A loop methionine, followed directly by two aspartates, marked the site where a nanobody (VHH) was modelled against a bacterial DUF427 domain-containing protein. All structures and outcomes described here were computed predictions and may not reflect real binding.

Target sequence: MTQHDSGSRPVHIPTAEYPITVTPTGRHVTVRVGGEVVAETDHALTLQEADRPAVQYIPMDDVNGELLSRTTTSSYCPFKGDAAYYTVTTAAGQTVADVIWTYEQPFPAVAAIAGHIAFYPDKADISVGQD

Starting nanobody, numbered sequentially rather than by an antibody scheme: QVQLVESGGGLVQPGGSLRLSCAASGFTDDIYNYAWFRQAPGKEREGVSWLRVYYGTTTYVDSVKDRFTISRHNANNTVYLQMNMLKPEDTAIYYCAARKGRFFARDEERYDYWGQGTQVTVSS

The predicted pose of the binder on its target:
């Protein structure tokens, strides 16, 4: 009987010692990949996880879906759930693999990021406006 | 399972205004984009204006920017195109379209539902 091994993955809930917050960014966010604008929004969410760098979560509505291909890459975060990934292919034909991640069914602590995606900052140019 | 019906086309003088309507019926809960496309005589159909449903964000081609306004009224499931300062080059059949995909797309190949079109004629 191996049922216990196959169905159990750790689930963590943020605490005061390891907090996760999701708040409106409140500024214009533009993301470029290979010089091409892939996303542009006034409705980004800032996710701050403990001392990690803040992450901009961008509504799928504001992402150019014509440049995207879903891949078979997946990952698991015990605070957020299963992540799916997208590759960007620019109009010039440049392909940047798995530059986008998303949690399609995020855990309750970060439910607000449902319907949003994020970009790896080492593979994309993320510009957050001043105001 | 979604039906789109355009209305409001007609003949108008240059500089005039016209308001197109697109009544959406059926199951619209999974529609994330609405758009207006147009096809002028002898030309390929082109996108004119797009509406992203979640936040109401609008996009326009440069040739109609500041003259045309796309909007949506939730209560009657109707999408509008207000066209001001009309020019003879705006003469075309105008089509309403709707898209289910969560990500934004401009290209007509990405749109799932189409109306039959309404003629707009701007006569000089």

In the starting complex, the binder's CDR2 met target H43, P59, D61 and D62, while CDR3 ran from target M60 to the helical residues G65 and E66. Each mutant was compared with the parent sequence, the best design up to that point.

## Mutant 1: A105I/R106K

In the presence of A105I/R106K, predicted binding was greatly diminished. In the parent's CDR3, A105 had rested against target E66, to which the R106 backbone was hydrogen-bonded. The mutant could not be placed reliably. Isoleucine may have crowded this close approach, although the two mutations were not separated.

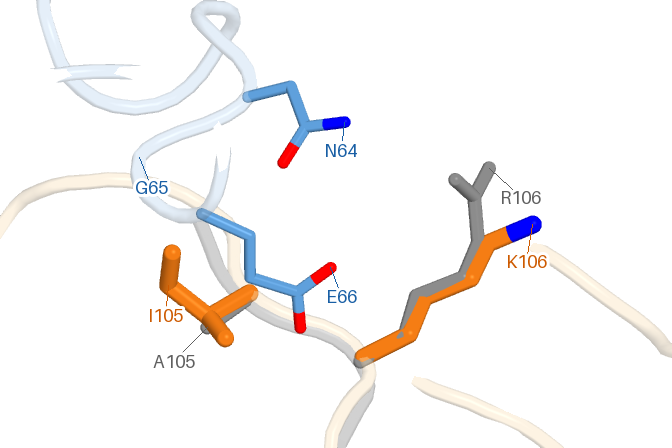
A105I/R106K is overlaid on the parent's pose, with old side chains in gray, new ones in orange and target N64, G65 and E66 in blue. Each close-up shows one of several predicted models, with close polar atoms joined by dashes; a bond that most other predictions lack is treated as absent in the text.

## Mutant 2: Y54S/Y55R

Y54S/Y55R seemed to reduce modelled affinity sharply. In CDR2, Y54 had lain against target D61, and Y55 against target H43 and P59. Both aromatic rings were removed, and no dependable complex emerged to show which change mattered.

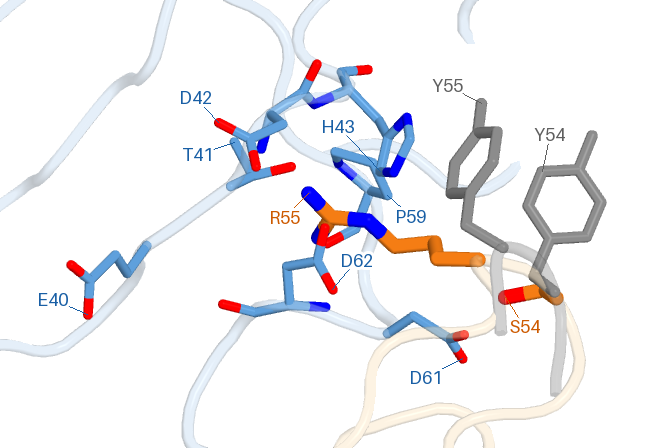
Y54S/Y55R is superimposed on the parent's pose beside target H43, P59, D61 and D62.

## Mutant 3: R102N/A105D

According to the prediction, R102N/A105D severely compromised binding. Binder R102 had contacted target M60, and A105 target E66, but the mutant's position was uncertain. Aspartate may have repelled the glutamate, and the shorter asparagine may have covered less of the methionine.

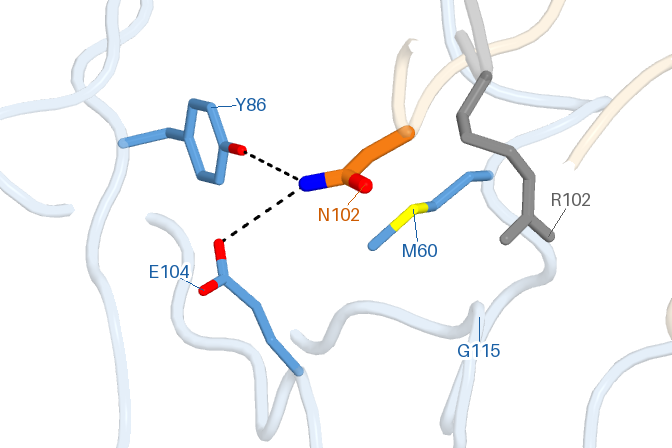
R102N is shown with target M60, Y86, E104 and G115.

## Mutant 4: Y32R/F103L

Y32R/F103L put computed binding far below that of the parent sequence. Y32 in CDR1 had only grazed target D61, whereas F103 in CDR3 had occupied a largely hydrophobic pocket of target M60, V63, G65, L68, Y86 and I117. No convincing binding mode remained. Poorer filling by leucine was a plausible cause, though Y32R could have contributed.

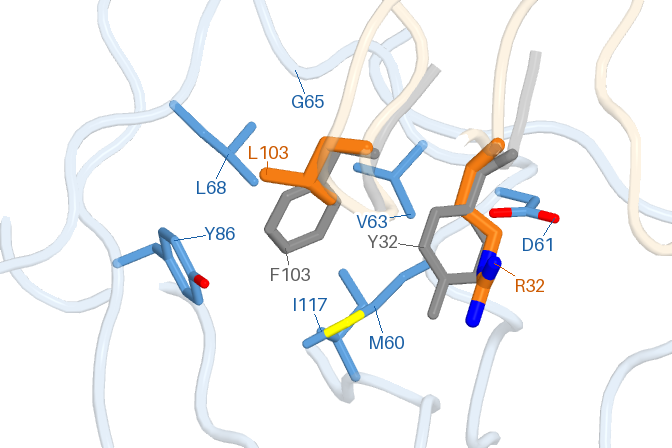
Y32R/F103L appears with target M60, D61, V63, L68, Y86 and I117.

## Mutant 5: Y54R/Y55S

With Y54R/Y55S, binding was predicted to be much weaker. The CDR2 tyrosines that had touched target D61, H43 and P59 were replaced, and the model settled on no clear complex. Any attraction between arginine and the acidic target loop was apparently insufficient to compensate.

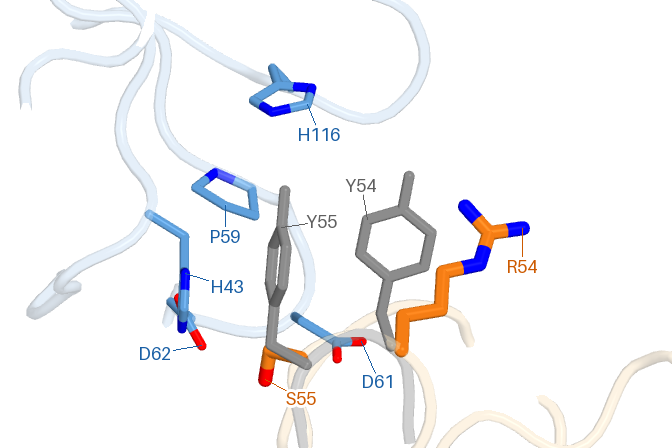
Y54R/Y55S is laid onto the parent's pose near target H43, P59, D61 and D62.

## Mutant 6: Y55S/R110K

Y55S/R110K seemed to diminish predicted affinity. Binder S55 kept contact with target H43 and hydrogen-bonded to D61 and D62, but lost P59. In CDR3, K110 did not maintain the arginine's contact with target E66, while R102 gained a main-chain hydrogen bond with target D61. The added polar contacts may not have repaid the lost packing.

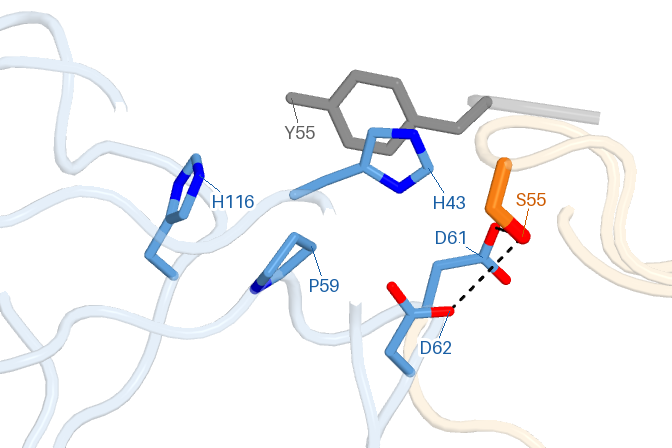
Y55S is shown among target H43, P59, D61 and D62.

## Mutant 7: Y55S/R102Q/R106G

In the model, Y55S/R102Q/R106G badly impaired binding. The original residues had engaged target H43 and P59, M60, and E66, respectively, and the mutant had no trustworthy placement. Removing positive charge near an acidic surface and loosening CDR3 with glycine may have compounded the loss of the tyrosine.

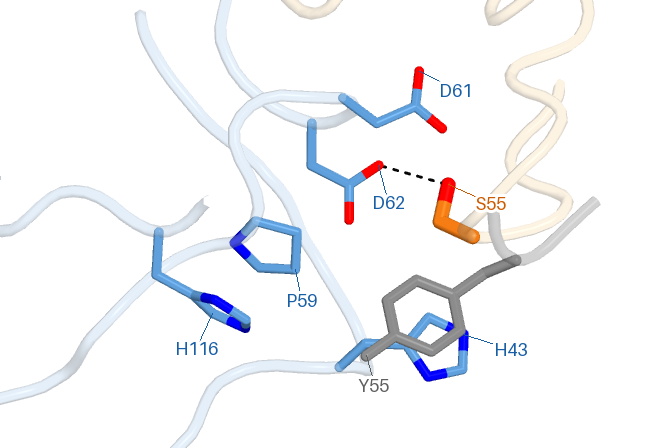
The Y55S mutation is drawn with target H43, P59, D61 and D62.

## Mutant 8: R52I/Y55S/F103Y

R52I/Y55S/F103Y left expected binding far below the parent's. Isoleucine could not reproduce the salt bridge from binder R52 to target D62, serine removed the ring beside target H43 and P59, and tyrosine added a hydroxyl to the residue in the hydrophobic pocket. Each was a possible liability, but the predicted complex was too uncertain to distinguish them.

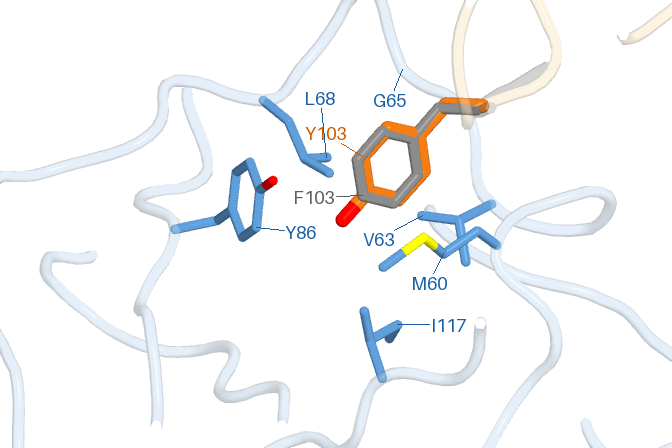
F103Y is overlaid on the parent's pose amid target M60, V63, G65, L68, Y86 and I117.

## Mutant 9: R52K/D107H

In the presence of R52K/D107H, predicted binding was enhanced. Binder K52 preserved the contact with target D61 and the salt bridge to D62. In CDR3, D107 had held a negative charge close to target E66. H107 kept the packing and backbone hydrogen bond there and added a side-chain hydrogen bond.

Relief of charge repulsion was a likely explanation, although neither mutation was tested alone. Binder Y54 also gained contact with target H116, and F104 with target D61. This mutant became the parent sequence.

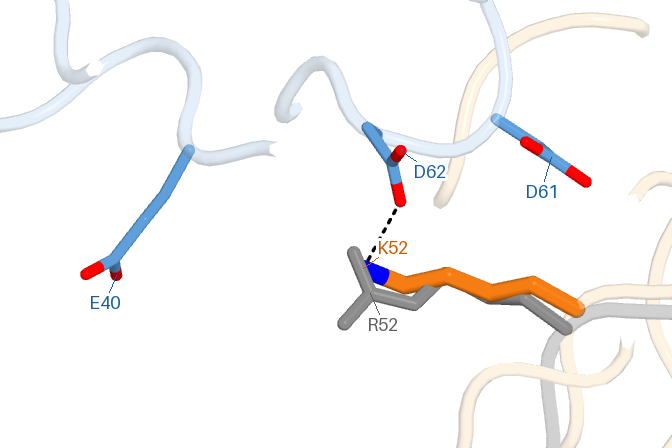
R52K is shown with target E40, D61 and D62.

## Mutant 10: Y55S/T57R

Y55S/T57R seemed to lower computed affinity greatly. Binder S55 traded packing against target H43 and P59 for a hydrogen bond to D61. Position 57 in CDR2, previously marginal, now contacted target H43 and formed salt bridges with D61 and D62. Binder K52 gained a hydrogen bond to the target D61 backbone, but Y54 lost its backbone bond to D61 and its contact with target H116. The new charge pairs apparently did not offset the disturbance around positions 54 and 55.

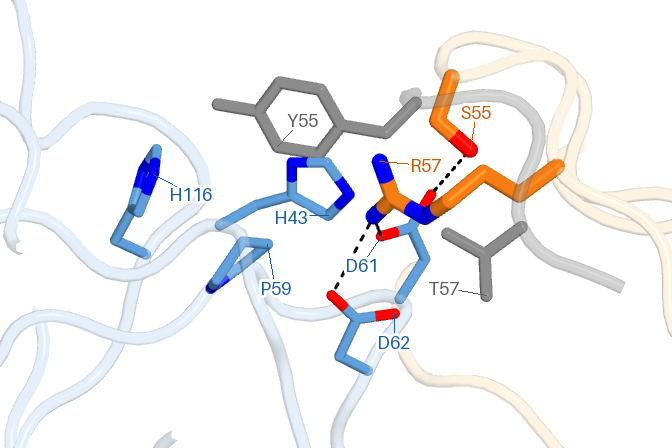
Y55S/T57R appears beside target H43, P59, D61, D62 and H116.

## Mutant 11: R102Y/F103D/F104L

By the model's estimate, R102Y/F103D/F104L severely weakened binding. This CDR3 segment had covered target M60, filled the pocket and paired its backbone with that of target D61, V63 and G65. The mutant yielded no credible arrangement. The cost of burying aspartate among nonpolar side chains was the most obvious possible cause.

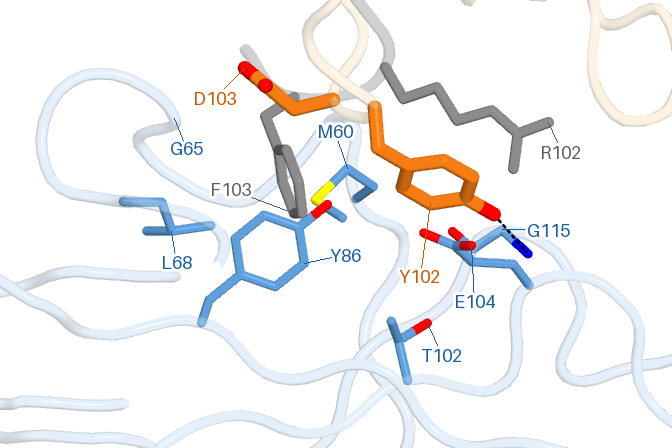
R102Y/F103D is drawn with target M60, G65, L68, Y86 and E104.

## Mutant 12: Y54P/F103L/R110Y

Y54P/F103L/R110Y sent predicted binding steeply down from the parent sequence. Binder Y54 had touched target H116 and hydrogen-bonded through its backbone to D61, F103 had filled the pocket, and R110 had leaned on target E66. New contacts could not be assigned reliably. Proline, which constrains the backbone and lacks an amide hydrogen, may have distorted CDR2, while leucine may have underfilled the pocket.

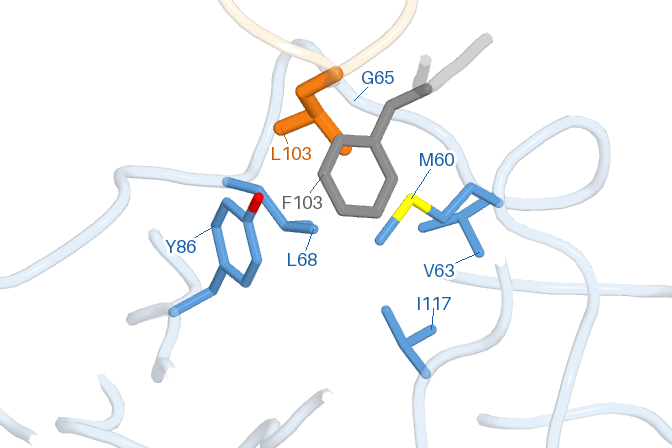
F103L is shown with target M60, V63, G65, L68, Y86 and I117.

## Mutant 13: Y54S/R102E/R106T

With Y54S/R102E/R106T, modelled binding appeared diminished. Binder S54 lost target H116 but added a side-chain hydrogen bond to D61. E102 and T106 retained the arginines' contacts with target M60, D61 and E66, so contacts explained little of the decline. A more negative CDR3 may have suited the acidic site less well.

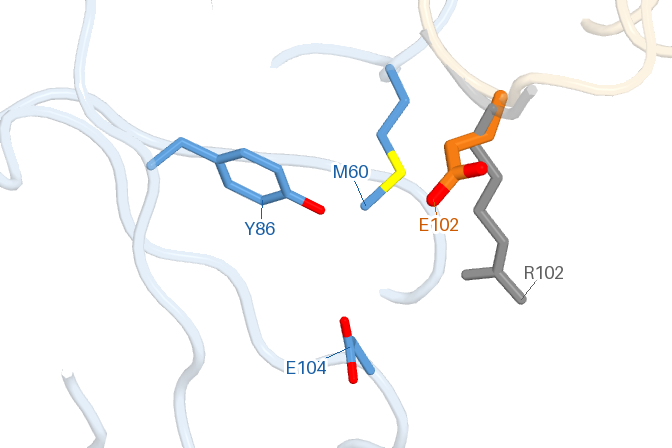
R102E appears with target M60, Y86 and E104.

## Mutant 14: Y54S/Y55R/R110H

Y54S/Y55R/R110H seemed to enhance predicted affinity. Binder S54 hydrogen-bonded to target D61 through its side chain, replacing the tyrosine's backbone bond and its contact with target H116. R55 lost target P59 but both touched and hydrogen-bonded to H43. H110 stayed against target E66, and K52 gained a hydrogen bond to the target D61 backbone.

Y54S/Y55R had fared very poorly in mutant 2, so its effect apparently depended on R110H, the inherited R52K/D107H, or both. All three new mutations entered the parent sequence.

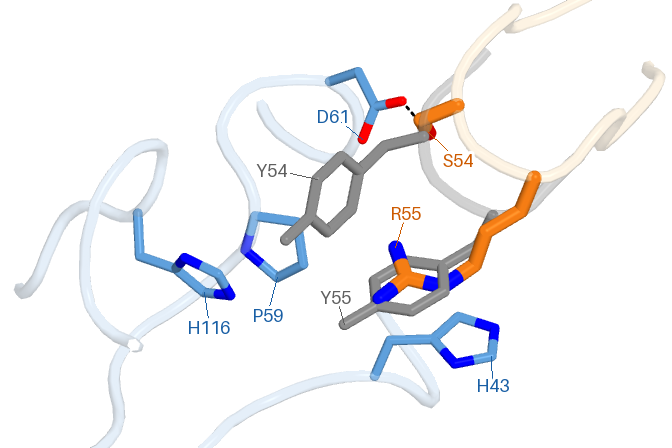
Y54S/Y55R is shown beside target H43, P59, D61 and H116.

## Mutant 15: N33Q/S54I

According to the prediction, N33Q/S54I boosted binding. Position 33 in CDR1 made no persistent target contact before or after, and I54 only brushed target D61, giving up the serine's hydrogen bond. Neighbouring R55 lost its hydrogen bond to target H43 but gained packing against P59 and a salt bridge with D61. The benefit may therefore have been indirect, through repositioning of R55. Both mutations were retained.

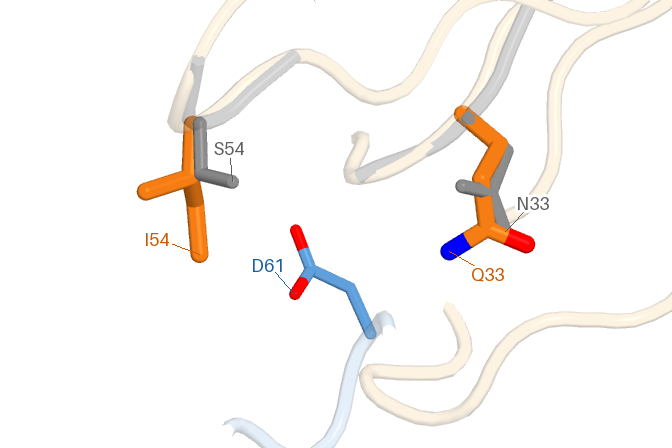
N33Q/S54I is drawn with target D61.

## The resulting design and the target's preferences

Mutant 15 was the best design overall. It differed from the start by N33Q/R52K/Y54I/Y55R/D107H/R110H and had far better predicted binding, with a confidently modelled interface.

Final sequence: QVQLVESGGGLVQPGGSLRLSCAASGFTDDIYQYAWFRQAPGKEREGVSWLKVIRGTTTYVDSVKDRFTISRHNANNTVYLQMNMLKPEDTAIYYCAARKGRFFARHEEHYDYWGQGTQVTVSS

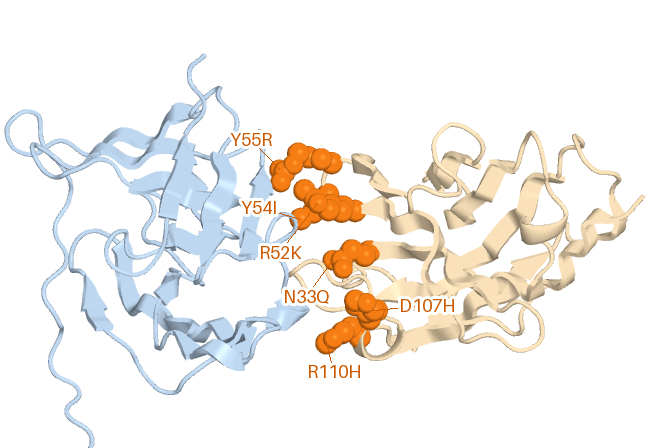
The whole final complex shows the target in pale blue and the binder in pale orange, with side chains that differ from the start as orange spheres.

The predictions favored a hydrophobic anchor flanked by residues suited to an acidic surface. Binder F103 filled the pocket of target M60, V63, G65, L68, Y86 and I117, with R102 and F104 making main-chain hydrogen bonds on either side. Around target E66, the preferred binder had a small A105, the backbone of R106, and histidines at 107 and 110. In CDR2, long basic side chains at 52 and 55 paired with target D62 and D61, and R55 also covered target H43 and P59. In that setting, position 54 needed little direct contact.

The predictions disfavored every combination that replaced F103, added acidic residues to CDR3, removed R102 or R106, or shortened position 55 to serine, although none of these mutations was tested alone. They also argued against adding hydrogen bonds or salt bridges without regard to the packing already in place.